Side-chain replacements in a minibinder against a Leptolinea Fido domain protein

The target was a Fido domain-containing protein from Leptolinea: MTLYLTPQQVLFIHHRLMRETGGDIGLRDLNSLKTVLTRPGQLEKEKELYPGLYKKSAVLLDGLVKEHPFLEGNKRTAIAAVDLFLRINGQRLAADEMEMVRFVRKCAGSPVSLEFITAWVWQYARPLRPVNIASPSTV

The starting binder had 82 residues: QEELLEELKEEYKEIAKDYIKSFIKNNKKGDGDSSDSKIKYLEDAFDNAFDIFDLKFFESVVDILEVIKDMAKYNPEFLDDD

Co-folded model of the target and the binder:
Amino acid sequence: MTLYLTPQQVLFIHHRLMRETGGDIGLRDLNSLKTVLTRPGQLEKEKELYPGLYKKSAVLLDGLVKEHPFLEGNKRTAIAAVDLFLRINGQRLAADEMEMVRFVRKCAGSPVSLEFITAWVWQYARPLRPVNIASPSTV
Amino acid sequence: QEELLEELKEEYKEIAKDYIKSFIKNNKKGDGDSSDSKIKYLEDAFDNAFDIFDLKFFESVVDILEVIKDMAKYNPEFLDDD
């Protein structure tokens, strides 16, 4: 069962991001934020419109960079929200910093397909914790 | 753990105040009912904060913030257009 981000969680991390890295903490459009956060779990005819953790992550990333719910920090928040979304579902985003900048700028600056973003998330997602088949001496 | 949770509650109250102030400032022309409902939403959200958050959430936030701080430090031009 997939766990989804709430607006409260995203507002919290956005505020921390702006405080820690600079920028205005303004919320430009609360309804856009709500829509972007409900879209990954959206159903159509009782079926998930976006099945799978990585497609849901792609919908989230794309929505945040395209809808601009915040005055500033929409790209930073998109990366942070995807990582947070993965973490509450047992994974994490393991791209390095330069790759994160490169990719989120690409998503914000050009028409990038949902399938392309999904593949990127899949490529860089890792388990949050080692799986149960780790060596006996794993700490 | 209760000490950490109390610190996080106080931080969350400050976050609520900051968003409400920012929202009022940015909506000085006043779309009355819409502005009031957004303020009410933020107030209700912060009144219910600890039903939604746990220590694992805050630990994740700390880890993510360190990554994004490094991103900003080594890519300062990125902040200019974000």

At the centre of the site lay a target helix bearing Gln8, Phe12 and His15, contacted by all three binder helices. The binder's third helix also crossed the target's Ala80, Leu84 and Arg87, and its tail reached target residues Gly73 to Arg76. All structures and outcomes described here were computed, not measured. Each design was made from, and compared with, the best binder so far, called the reference.

The first design made the replacement Ile15→Val in helix 1, where isoleucine lay against the target's Phe12 and His15. It roughly matched the reference in silico. Valine kept both contacts, suggesting that the extra carbon added little, and the reference stayed unchanged.

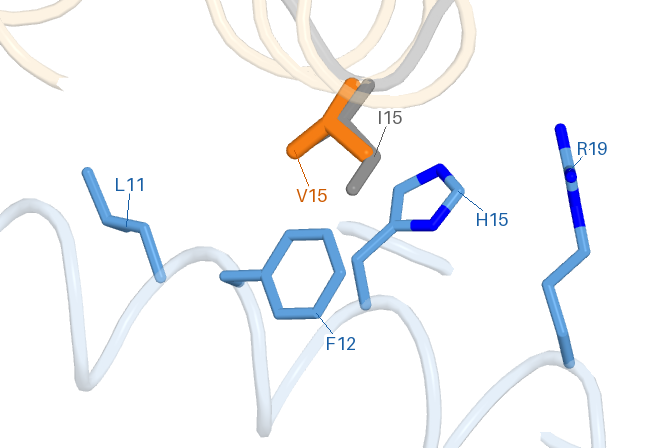
Ile15→Val near target Phe12 and His15, with the old side chain gray, the new one orange and target residues blue. In every panel, a dashed line is a polar contact in that particular model; the description keeps to bonds found in a majority of the models.

Ala72→Thr/Asn75→Arg altered a helix 3 residue touching target Thr21 and a tail residue touching target Val101. The pair underperformed in silico. Both contacts survived, but the binder's Asp82 lost hydrogen bonds to the target backbone, possibly reflecting a displaced tail.

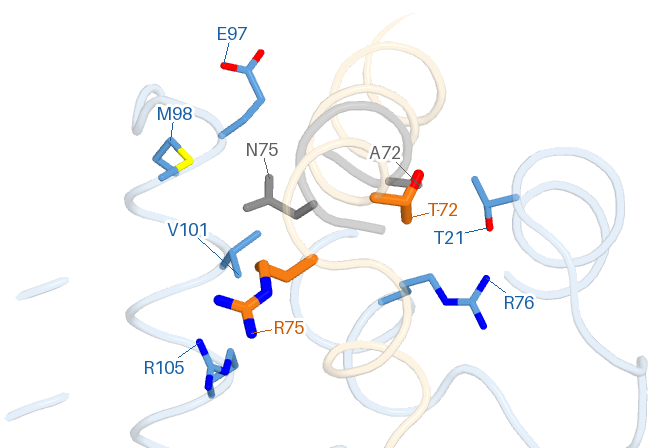
Ala72→Thr/Asn75→Arg with target Thr21, Glu97 and Val101.

Asn75→Arg was then made alone, again at the contact with target Val101. It also underperformed computationally. Arginine left Val101 and only grazed target Met98, while the tail's hydrogen bonds rearranged. In both designs, the long, charged side chain seemed to unsettle the tail.

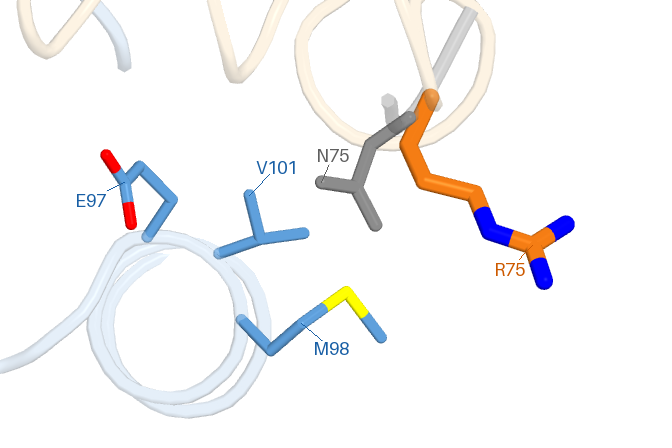
Asn75→Arg beside target Glu97, Met98 and Val101.

Tyr19→Leu changed a helix 1 residue that touched target Leu11, His14, His15, Ile25 and Leu27 and formed hydrogen bonds with the first three. The design was about level with the reference and was not kept. Leucine reached only Leu11 and His15, but new contacts from the binder's Phe23 and Asn26 may have compensated.

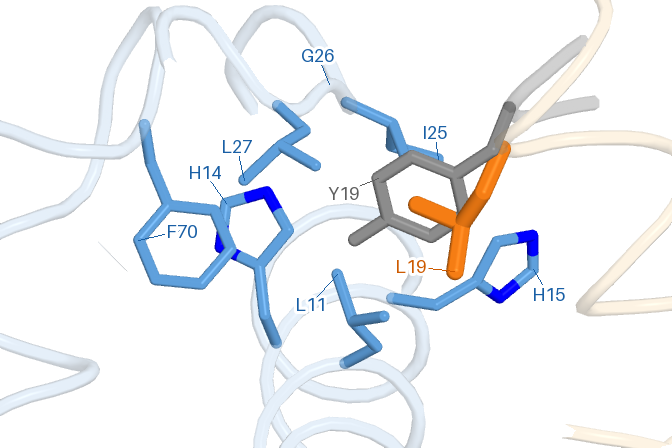
Tyr19→Leu among target Leu11, His14, His15, Ile25 and Leu27.

Glu77→Tyr replaced a tail residue in marginal contact with target Arg105. In silico, the reference outperformed it. Tyrosine came into no fuller contact, and the binder's Asp81 and Asp82 lost interactions with target Lys75. Removing a negative charge near these basic residues may have contributed.

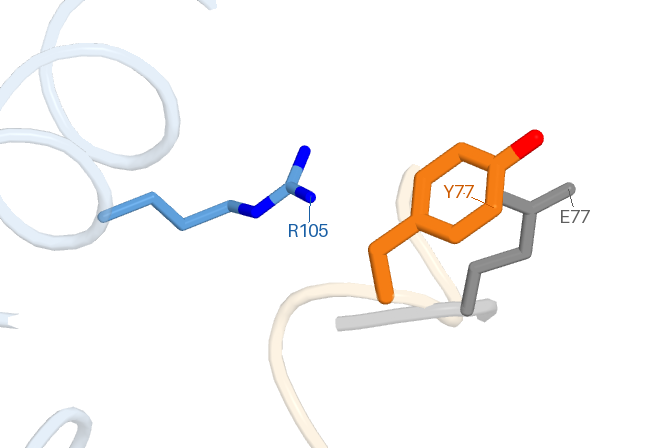
Glu77→Tyr near target Arg105.

Ile68→Val shortened a helix 3 side chain resting on target Leu17, Arg76 and Ile79. Computed performance hardly changed, and isoleucine stayed. Valine lost only the Ile79 contact, which therefore appeared dispensable.

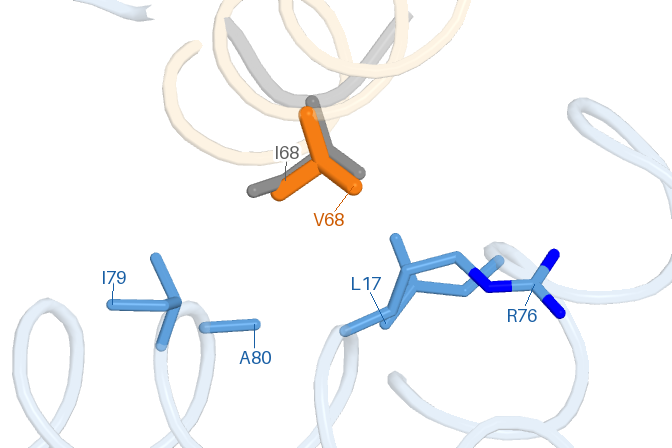
Ile68→Val with target Leu17, Arg76 and Ile79.

Phe57→Lys, also in helix 3, replaced a ring lying against target Gln9, Phe12 and Leu84. This design underperformed by a wide margin, and no reliable bound arrangement was predicted. A charged group was probably ill suited to this largely nonpolar patch.

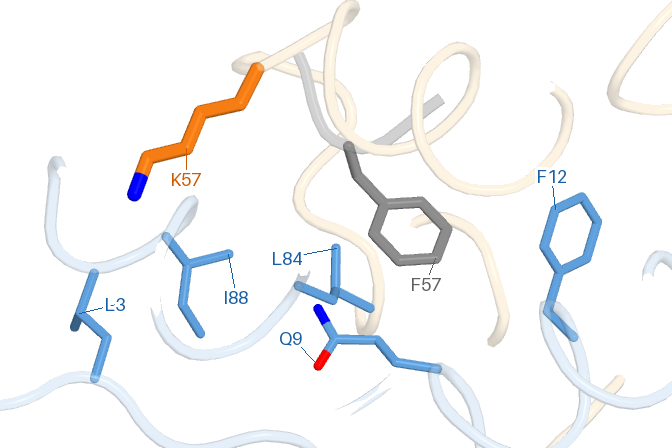
Phe57→Lys, laid onto the reference pose, with target Gln9, Phe12 and Leu84.

Phe78→Leu altered a tail residue spanning target Lys75, Arg76, Val101, Val104 and Arg105. The result underperformed in silico. Leucine no longer reached Val104 or Arg105, and the end of the tail lost two hydrogen bonds. The broader ring may have helped hold the tail in place.

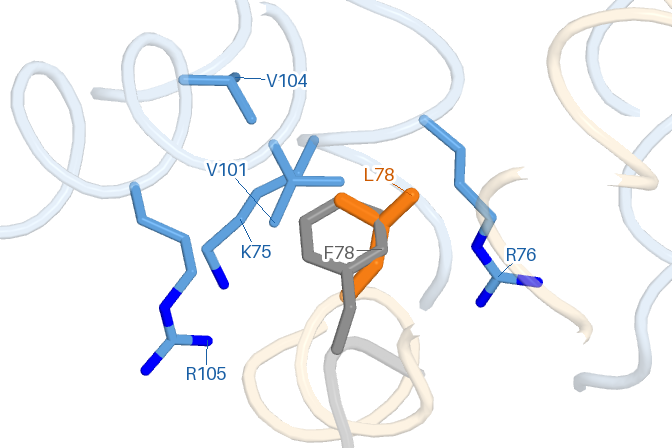
Phe78→Leu with target Lys75, Arg76, Val101, Val104 and Arg105.

Lys38→Gln/Asp82→Asn changed a helix 2 lysine that brushed target Leu30, and the terminal aspartate, which hydrogen-bonded to the target backbone from Gly73 to Arg76 and formed a salt bridge with Arg76. The pair outperformed the reference in silico and took its place. Glutamine settled against Leu30 and hydrogen-bonded to its backbone, whereas asparagine only skimmed target His68 and Lys75. The new bond may have helped, but neither replacement was tested alone.

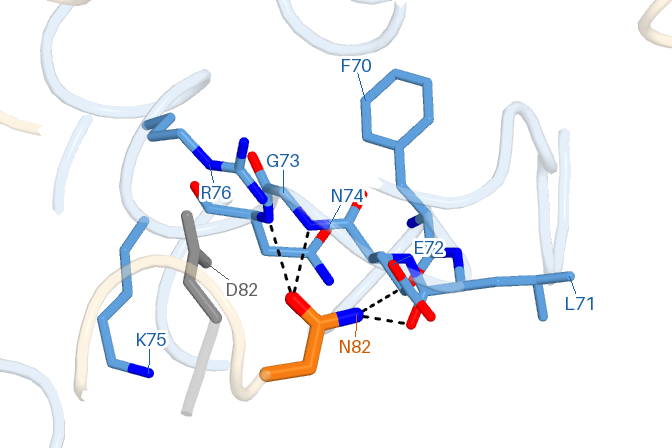
Asp82→Asn beside target Gly73, Asn74, Lys75 and Arg76.

Asp63→Pro replaced a helix 3 residue that formed a salt bridge with target Arg87. It underperformed the new reference. Proline still touched Arg87 but could not pair with its charge and, lacking a backbone amide hydrogen, may also have strained the helix.

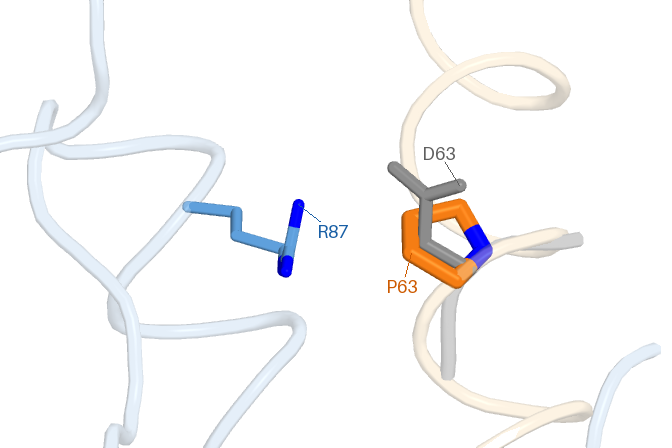
Asp63→Pro opposite target Arg87.

Glu14→Arg/Ile64→Leu involved a helix 1 residue grazing target His15 and a helix 3 residue nestled among target Ile13, Ala80, Asp83, Leu84 and Arg87. The design greatly underperformed in silico. Leucine retained only Asp83 and Leu84, while arginine placed a positive charge near target Arg19. Poorer packing, repulsion or both could have been responsible.

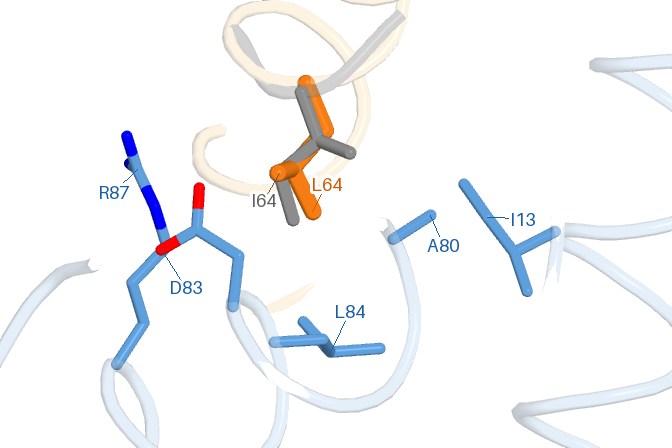
Ile64→Leu among target Ile13, Ala80, Asp83, Leu84 and Arg87.

Tyr12→Phe removed the hydroxyl from a helix 1 ring that met the target's own Phe12. It outperformed the reference computationally and was carried forward. The contact between the rings persisted, and the binder's Ile52 and Asp81 gained contacts with target Gln8 and Lys75, respectively. A less polar ring may have suited its aromatic neighbour, although the local contacts did not explain the gain.

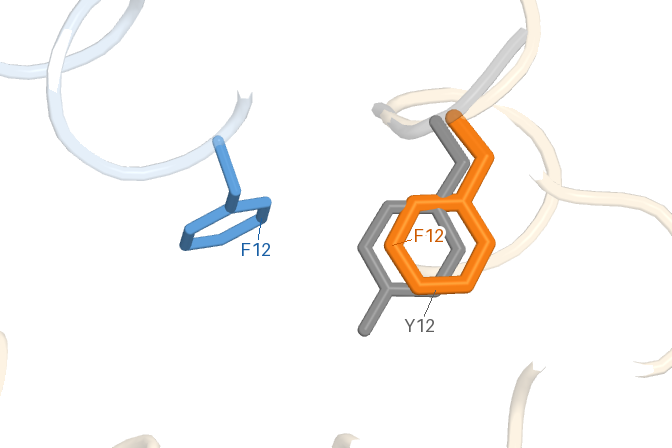
The binder's Tyr12→Phe against target Phe12.

Ser60→Trp/Ile64→His changed a helix 3 serine touching target Arg87, together with the isoleucine in the hollow around target Ile13 and Ala80. The reference far outperformed this pair in silico. Tryptophan took over much of that hollow, and histidine touched only target Ala80 and Asp83, hydrogen-bonding to the latter. Both designs lacking Ile64 fared badly, suggesting that its shape mattered, though each carried a second replacement.

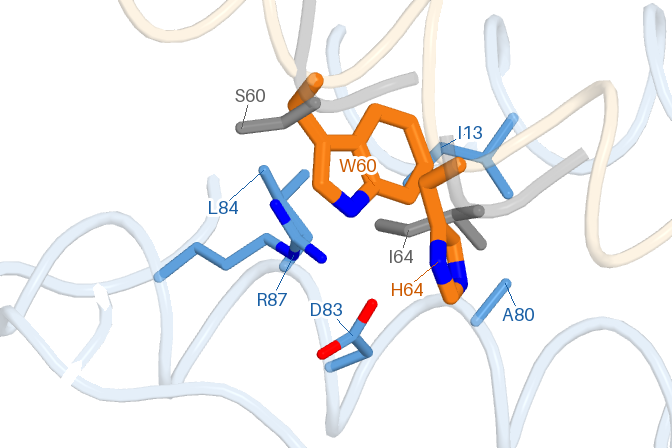
Ser60→Trp/Ile64→His with target Ile13, Ala80, Asp83, Leu84 and Arg87.

Phe53→Met lay in the loop before helix 3, where the ring touched target Gln8, Gln9 and Phe12. Outperforming its parent in silico, it became the reference. Methionine kept all three contacts, while the binder's Tyr41 gained a hydrogen bond to target Gln8 and its Leu42 reached target Leu27. The flexible side chain perhaps let helix 2 settle more closely.

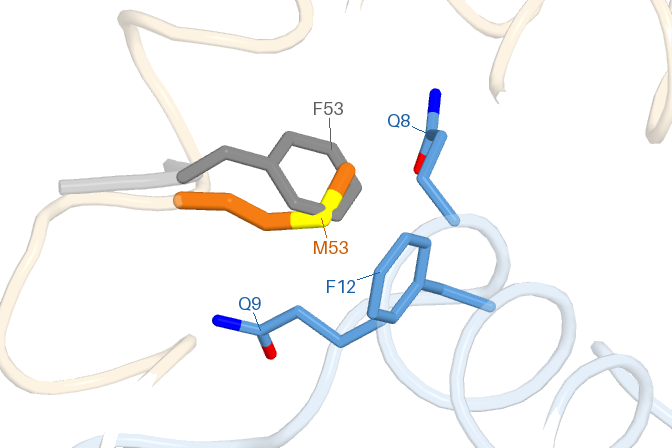
Phe53→Met beside target Gln8, Gln9 and Phe12.

Tyr19→Phe returned to the tyrosine hydrogen-bonded to target Leu11, His14 and His15, which by now also touched target Gly26 and Phe70. The design performed on a par with the reference, so tyrosine remained. Phenylalanine preserved the packing without the hydrogen bonds, implying, as leucine had, that those bonds added little.

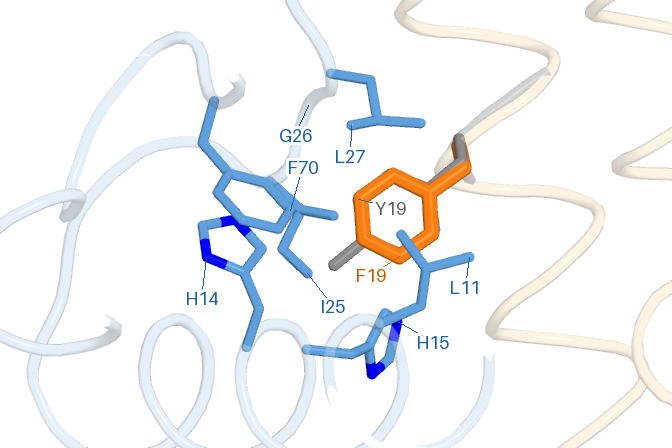
Tyr19→Phe among target Leu11, His14, His15, Gly26 and Phe70.

Leu79→Lys changed a tail residue that leaned on target Arg76 and hydrogen-bonded to it through the binder's backbone. It made no clear difference in silico and was not adopted. Both interactions persisted, presumably because the backbone bond needed no particular side chain and lysine's hydrocarbon stem could stand in for leucine.

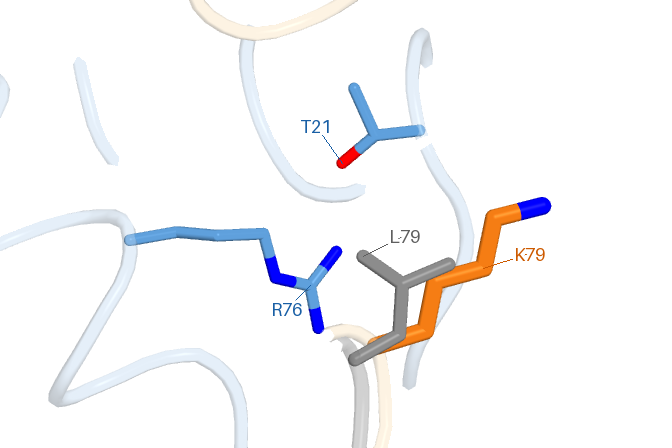
Leu79→Lys near target Thr21 and Arg76.

The best design carried Tyr12→Phe/Lys38→Gln/Phe53→Met/Asp82→Asn. It far outperformed the starting binder in silico, and its interface was predicted with confidence. Its sequence was: QEELLEELKEEFKEIAKDYIKSFIKNNKKGDGDSSDSQIKYLEDAFDNAFDIMDLKFFESVVDILEVIKDMAKYNPEFLDDN

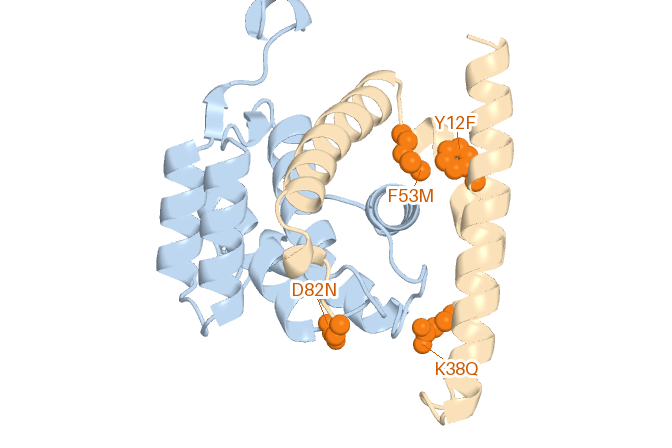
The final complex, with the target pale blue, the binder pale orange and the side chains that differ from the start as orange spheres.

Against this target, the predictions favor nonpolar side chains around the target's Phe12: phenylalanine at binder positions 12 and 57 and methionine at 53. They also favor aspartate at 63 opposite target Arg87, asparagine at 75, glutamate at 77 and a broad ring at 78. Isoleucine at 64 appeared to suit the hollow by target Ile13 and Ala80, and glutamine at 38 with asparagine at 82 was preferred, although that evidence came from paired replacements.

Binder positions 15, 19 and 68 tolerated smaller nonpolar residues, and 79 accepted lysine. The models argue against lysine in the nonpolar patch at 57, proline at 63 within helix 3, and the bulkier arginine at 75 or tyrosine at 77 in the tail. More tentatively, they disfavor a positive charge at 14, beside the target's Arg19.